The starting design was a nanobody that lay across a largely hydrophobic patch on a TIR domain-containing protein from Maleae, gripping it with all three CDRs and part of its framework.

Target: MYTPCSKYDVFLSFRGETRKGITDHLYCTLKDNKFNVFLDEDELTRGDAITEKLKQAIEGSRLAAIMFSKGYAESRWCLEELVEIMECRRTLGQLVFPIFYDVDPSDVRHQTGSFATAFKNHKQKFNEGVVRSWRNALNTAAGLSGEDFRVTDG

Starting nanobody: QVQLQESGGGLVQAGGSLRLSCAASGSISSLNFTGWYRQAPGKQRELLASIFSGGITLYADSVKDRFTISRDNAKNTVYLQINSLKPEDTAVYYCNSFKFSGGVPAGDYWGQGTQVTVSS

Predicted complex (target, then binder):
């Protein structure tokens, strides 16, 4: 299968709460191992849908790695980013690698546990179609082969 | 601790093929990542091919049509098949693996390298 030319090896999707911890460790490890990594700390998205520049970064990455954490679904921006990642997977064949950092994959898949709280709030603020798109993206992403970094496991 | 040992290098004519092996002393299935790199004299080490714990593979654009990475968990070995070799592929080839445990780096392992020399 022909793969389009890519600007990045890895696009990192994460909630800011993990930036100085696990996400920074992963970013530095990947960079030290010569991956070209996109980390969206230098390009902030405010109030609007995903920017064209962010879409291009996602589309231009060979792999989207998603750091699922307890706070991930609290961010509308993370969820919008996830929807775009899953669209790129569906339309461009982009590879997606979920990382479950101290969250059970089933909680991400079904929006239970810490994810249930976020969606209780979202259902009150956003229309049903938007909320459904976020839930579908989480469900699909959580079913992919990935890595489980549960701190208390093992 | 995991120890990595590369093998399979040598002298080959342009257009030829080699299969490099990266044998691990521990379970390679427990590693989050294994990658193949090369370094020619005076140049920076370059990532060529990667395999992640979930089986996802990535390749550098320069080699994506010619190189294939694979893993055999029963033999604790990661392979790099390198085809259609060119003189510019001459380098020392290294394998690397890393792993995380509890959200922090828990290991970063490098082999000693294997020389590949491609004659024109």
């Amino acid at each position: 299968m022909y793969t389009p030319c890519s600007k990045y090896d890895v696009f990192l999707s994460f909630r800011g709460e993990t930036r100085k911890g696990i996400t920074d460790h992963l970013y530095c490890t990947l960079k030290d191992n010569k991956f070209n990594v996109f980390l969206d700390e230098d390009e902030l998205t405010r109030g609007d849908a995903i920017t064209e520049k962010l879409k291009q970064a996602i589309e231009g990455s060979r792999l989207a790695a998603i750091m699922f954490s307890k706070g991930y679904a609290e961010s509308r921006w993370c969820l919008e980013e996830l929807v775009e990642i899953m669209e790129c997977r569906r339309t461009l064949g982009q590879l997606v690698f979920p990382i479950f950092y101290d969250v059970d994959p089933s909680d991400v898949r079904h929006q239970t546990g810490s994810f249930a709280t976020a969606f209780k709030n979202h259902k009150q603020k956003f229309n049903e179609g938007v909320v459904r798109s976020w839930r579908n993206a989480l469900n699909t992403a959580a079913g992919l082969s990935g890595e489980d970094f549960r701190v208390t496991d093992g | 601790q995991v120890q990595l040992q590369e093998s399979g290098g040598g002298l080959v004519q342009a257009g030829g093929s080699l299969r490099l092996s990266c044998a691990a002393s521990g379970s390679i299935s427990s590693l989050n990542f294994t990658g193949w790199y090369r370094q020619a004299p005076g140049k920076q080490r370059e990532l060529l091919a990667s395999i992640f714990s979930g089986g996802i593979t990535l390749y550098a654009d320069s080699v994506k049509d010619r190189f294939t990475i694979s893993r055999d968990n029963a033999k604790n070995t990661v392979y790099l098949q390198i085809n259609s070799l060119k003189p510019e592929d001459t380098a020392v080839y290294y394998c690397n693996s890393f792993k995380f445990s509890g959200g922090v780096p828990a290991g970063d392992y490098w082999g000693q390298g294997t020389q590949v020399t491609v004659s024109s």

CDR2 and nearby binder residues covered target F35, L63, L95 and F97, while CDR3 rested on the helix running from target I22 to N33. Polar contacts reached target N33, R62 and E147. Numbering is sequential along each chain, and all edits were in the binder. The structures and binding effects here are computed estimates that only experiments could confirm.

The first mutant combined N32D and F98Y. Binder N32 had hydrogen-bonded to target E147 and touched F149, and F98 had rested on target T29 and N33. The mutant was a far poorer predicted binder, with no reliable placement on the target. Aspartate may have been repelled by E147, though the added tyrosine hydroxyl could also have contributed.

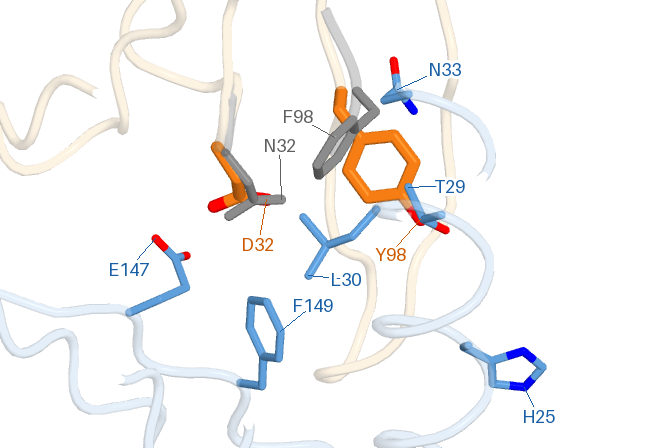
F98Y and N32D near target T29, N33, E147 and F149, with old side chains gray, new ones orange and target residues blue. The close-ups each come from a single predicted structure, whose polar contacts are dashed; only those that persist from model to model count as bonds in the text.

S101T, G102R and D108N changed CDR3, where only G102 had reached the target, grazing V151. Predicted affinity increased, and this mutant became the parent. Binder T101 lay against target D153, R102 brushed target Y101, F149 and T152, and N108 brushed target N33. The added positive charge probably suited this acidic region, though no edit was tested alone.

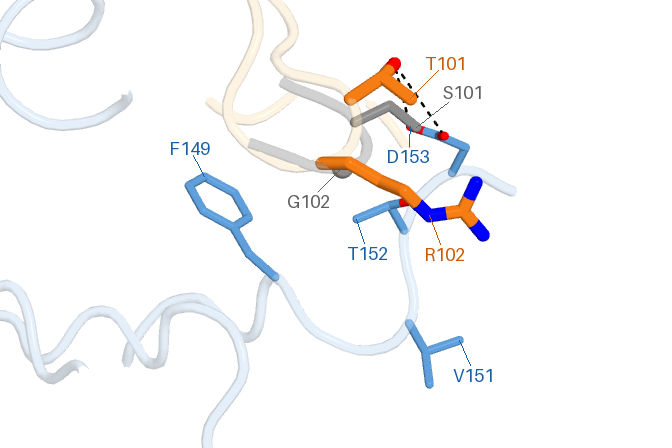
G102R and S101T beside target F149, V151, T152 and D153.

Y59V and F100W came next. Binder Y59 had made a backbone hydrogen bond to target R62, and F100 had nestled among target I22, H25, L26, T29 and F149. The pair was predicted to be deleterious. Valine preserved the backbone bond, but tryptophan kept only L26 and F149, and binder T101 left target D153. The larger ring may have fitted less well.

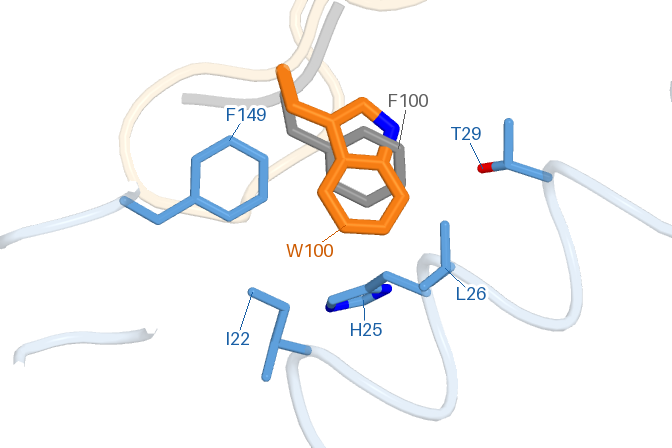
F100W among target I22, H25, L26, T29 and F149.

G54P and P105I replaced a glycine that had skimmed target S145 and a proline that had leaned on target H25. Predicted affinity decreased sharply, and no dependable pose emerged. Glycine permits unusual backbone angles and proline restricts them, so either edit could have reshaped its loop.

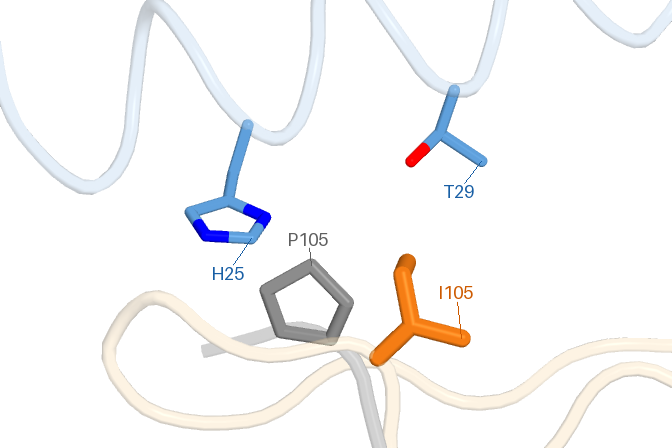
P105I beside target H25 and T29.

Another mutant carried S50L, G54Q and N96H. Binder S50 had sat against target F35, while G54 and N96 had lightly touched target S145 and N33, respectively. It was expected to be a much weaker binder, and its position on the target was unresolved. All three side chains grew, so crowding was a plausible cause.

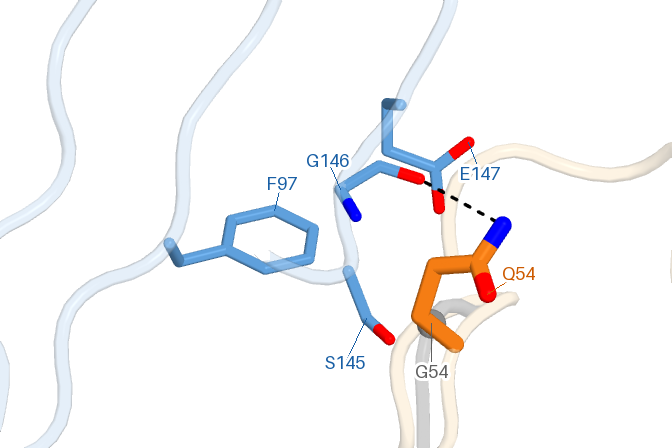
G54Q near target F97, S145, G146 and E147.

F52Y, G54S and T101L altered binder residues that had contacted target F35 and L63, S145, and D153, respectively. They were predicted to destabilize the complex severely, leaving no trustworthy pose. A hydroxyl at 52 may have been hard to bury in the hydrophobic patch. Glycine 54 had also been replaced in three badly affected mutants by now, though never alone.

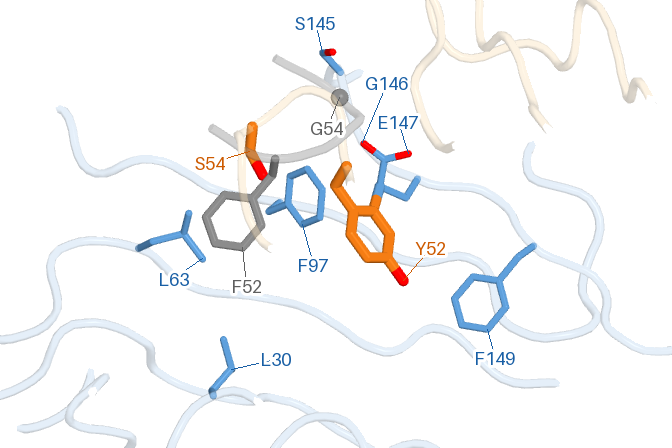
F52Y and G54S near target L63, F97, S145 and E147.

In the mutant with F33V, S50R and N96S, binder F33 and S50 had both contacted target F35, and N96 had grazed target N33. The combination was predicted to be strongly deleterious, and no pose could be assigned with confidence. A long, charged arginine probably fitted badly in the space serine had occupied beside F35.

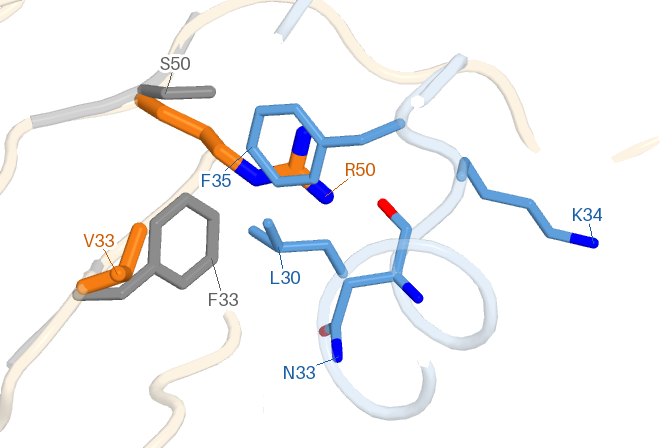
S50R and F33V near target L30, N33, K34 and F35.

S30I, F52L and S53A were tried together. Binder S30 had no lasting contact, F52 had covered target F35 and L63, and S53 had hydrogen-bonded to target E147. The result was a much poorer predicted binder. I30 stayed unengaged, L52 kept only L63, and A53 merely skimmed target F97, while binder F33 moved from target F35 to F97. Losing both the aromatic cover and the hydrogen bond likely explained the drop.

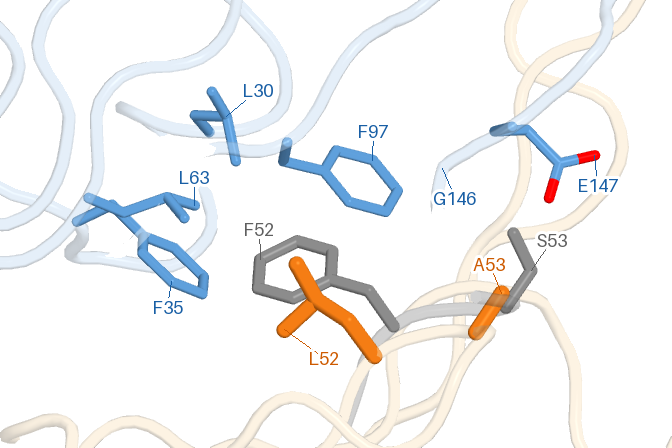
F52L and S53A near target F35, L63, F97 and E147.

I56G was combined with the reversions T101S and N108D. Binder I56 had lain on target L63 and F97, T101 on D153, and N108 faintly on N33. Predicted affinity decreased steeply, with no settled pose. Glycine left no side chain to cover the hydrophobic patch, although the reversions may have mattered too.

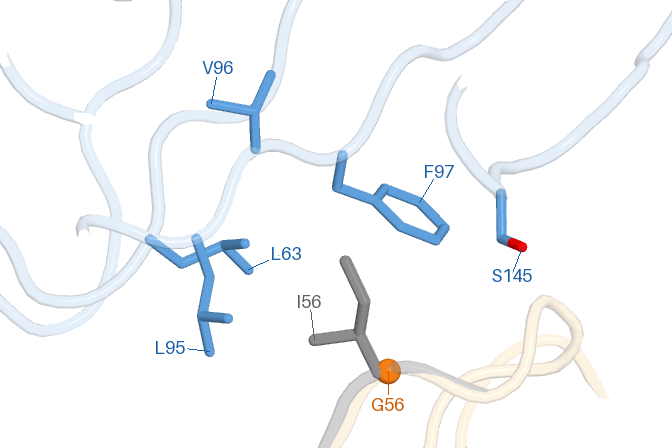
I56G beside target L63, L95, V96 and F97.

F33D and N108L changed one binder residue that had rested on target F35 and another that had just reached target N33. This mutant was expected to bind far more weakly and could not be placed reliably. Burying a carboxylate against phenylalanine would be costly, making F33D the likelier cause.

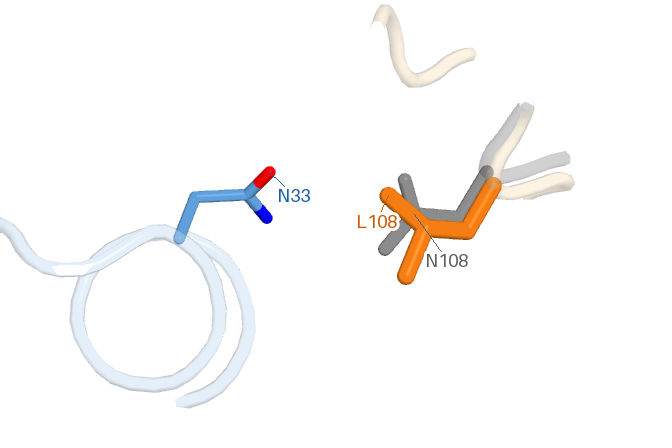
N108L beside target N33.

The following mutant introduced F33I, G103S and V104P. Binder F33 had contacted target F35, G103 had brushed target I22, H25, Y101 and F149, and V104 had no steady partner. The edits were predicted to stabilize the complex and were carried forward. I33 retained F35, S103 grazed H25, and P104 took over from binder P105 against H25, to which binder T101 now made hydrogen bonds. Binder F98 gained target F35 as F52 lost it. Proline and the loss of a glycine may have stiffened CDR3 in a useful shape.

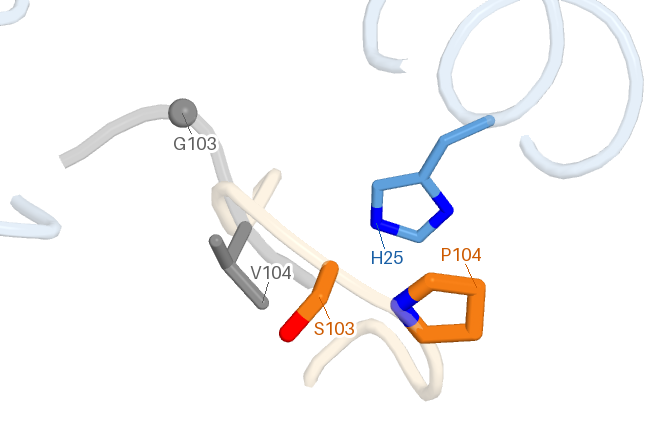
G103S and V104P beside target H25.

F52M and N96H were made in this new parent, where binder F52 had lain on target L63 and F97 and N96 had hydrogen-bonded to target N33. Predicted affinity decreased. The pose shifted, with M52 touching target V10, F35 and L63 and H96 finding no stable partner. Binder Y37 lost its packing and backbone bond with target N33, and binder S30 replaced N32 at target E147. The weakened hold on N33 probably outweighed the new contacts.

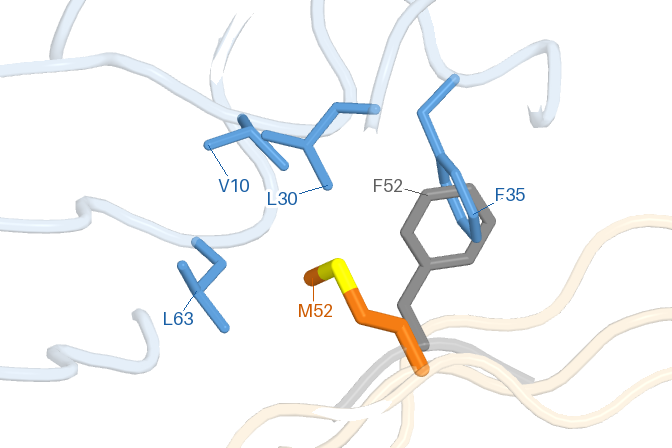
F52M among target V10, L30, F35 and L63.

I33V, F98I and N108H followed. Binder I33 had touched target F35, F98 had spanned target T29, L30, N33 and F35, and N108 had skimmed N33. The set was predicted to be neutral, and the parent was retained. V33 kept F35, but I98 kept only N33. H108 hydrogen-bonded to N33 as binder N96 let go, and binder F52 regained F35, so gains and losses may have cancelled.

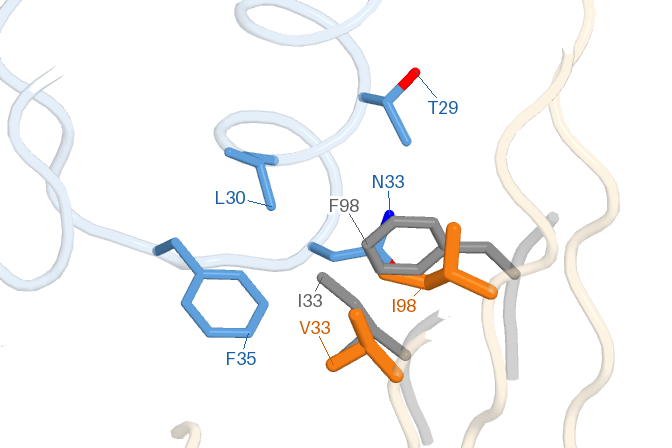
F98I and I33V near target T29, L30, N33 and F35.

F52S, F100D and P104R replaced three nonpolar binder residues: F52 on target L63 and F97, F100 on L26 and F149, and P104 on H25. This made a far poorer predicted binder, which adopted a different pose. S52 grazed target R15 and E74, D100 formed a salt bridge with R15, and R104 formed others with D40 and D42. These charge pairs apparently could not replace the hydrophobic anchors.

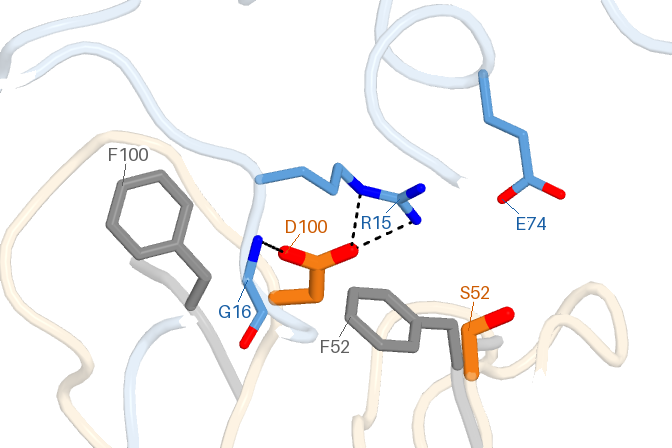
F100D and F52S with target R15, G16 and E74.

S50G, I56F and T57A all fell in CDR2. Binder S50 had contacted target F35, I56 had covered target L63, L95 and F97, and T57 had brushed L95. The edits were predicted to destabilize the complex. G50 lost its contact, F56 kept only L95, and A57 still brushed L95. Binder F52 also lost target F97 and binder L58 lost target L63, suggesting that the whole loop sat less snugly.

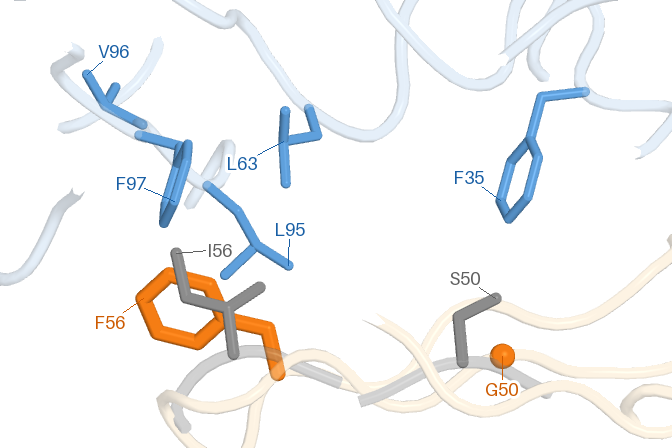
I56F and S50G near target F35, L63, L95 and F97.

F98Y, R102K and S103A were then combined. Binder F98 had spanned target T29, L30, N33 and F35, and S103 had grazed H25. R102 had by now settled against target Y101 and D153, with a salt bridge to target D102. The mutant was expected to be a weaker binder. K102 kept the salt bridge but traded D153 for F149, and A103 still grazed H25. Y98 lost L30 and F35, binder I33 lost F35, and binder N96 lost its bond to N33. Tyrosine's hydroxyl may have pulled the ring away from its nonpolar partners.

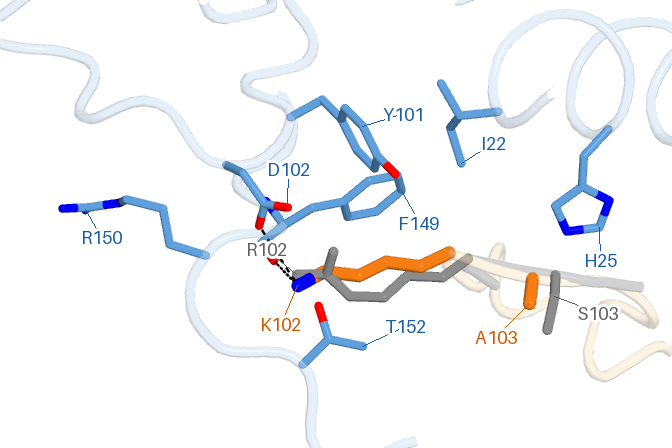
R102K and S103A near target H25, Y101, D102 and F149.

N32S and I56N changed a binder residue that had hydrogen-bonded to target E147 and one that had covered target L63, L95 and F97. The pair was predicted to be beneficial and became the parent. S32 kept the E147 bond, while N56 stayed on L63 and L95 and hydrogen-bonded to the backbone of target V96. Binder F52 regained target F35, though binder Y37 lost its packing on N33. An amide able to both pack and bond to the strand may have supplied the gain, but the edits were not separated.

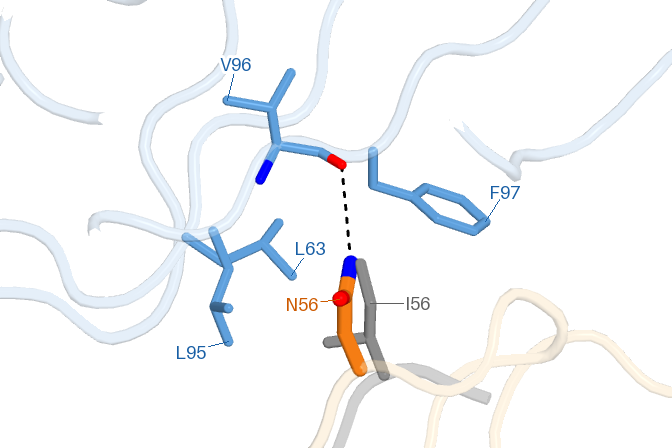
I56N beside target L63, L95, V96 and F97.

L31F and S53K replaced binder L31, which had no persistent contact, and S53, which had hydrogen-bonded to target E147. Predicted affinity was essentially unchanged, so the parent stayed. F31 remained unengaged, and K53 lay against E147 in a salt bridge, probably exchanging one polar contact for another of similar value.

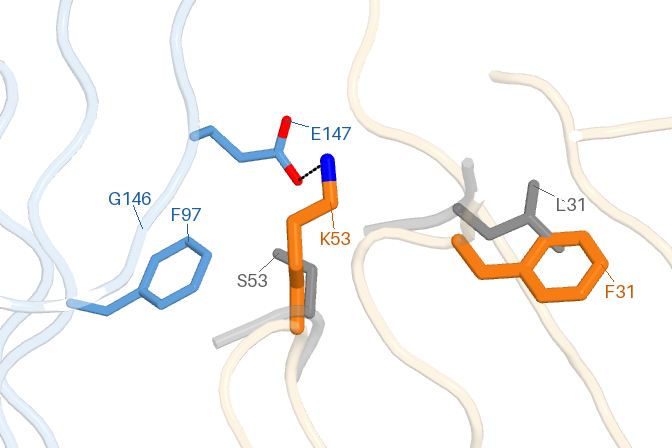
S53K and L31F near target F97, G146 and E147.

The best design overall carried N32S, F33I, I56N, S101T, G102R, G103S, V104P and D108N. It was a far better predicted binder than the start, with a confidently modelled interface.

Final nanobody: QVQLQESGGGLVQAGGSLRLSCAASGSISSLSITGWYRQAPGKQRELLASIFSGGNTLYADSVKDRFTISRDNAKNTVYLQINSLKPEDTAVYYCNSFKFTRSPPAGNYWGQGTQVTVSS

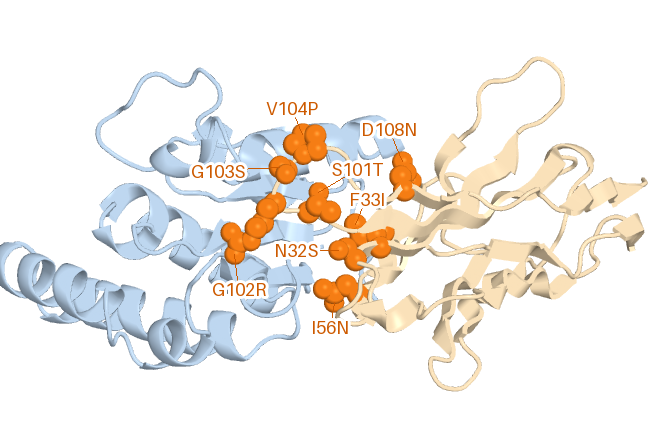
The final complex, with the target pale blue, the binder pale orange and side chains that differ from the start as orange spheres.

For this target, the predictions favor a hydrophobic center with well-matched polar edges, although every mutant combined edits and single-position preferences remain inferences. Phenylalanines at binder 52, 98 and 100 carry the center, covering target F35, L63 and F97, the helix at L26, T29 and L30, and F149. Around target F35, binder 33 suits a nonpolar residue such as isoleucine, and binder 50 a small serine. The framework contributes too, with binder Y37 and L47 at target N33 to F35 and D61 paired with target R62.

At the edges, the predictions favor hydrogen-bond donors at binder 32 and 53 for target E147, asparagine at 56 for the target V96 backbone, and arginine at 102 for target D102 and D153. Binder T101, S103 and P104 hold target H25. They disfavor acidic residues at binder 32, 33 or 100, bulk at 50, replacing G54 or F52, tyrosine at 98, tryptophan at 100, and glycine or phenylalanine at 56.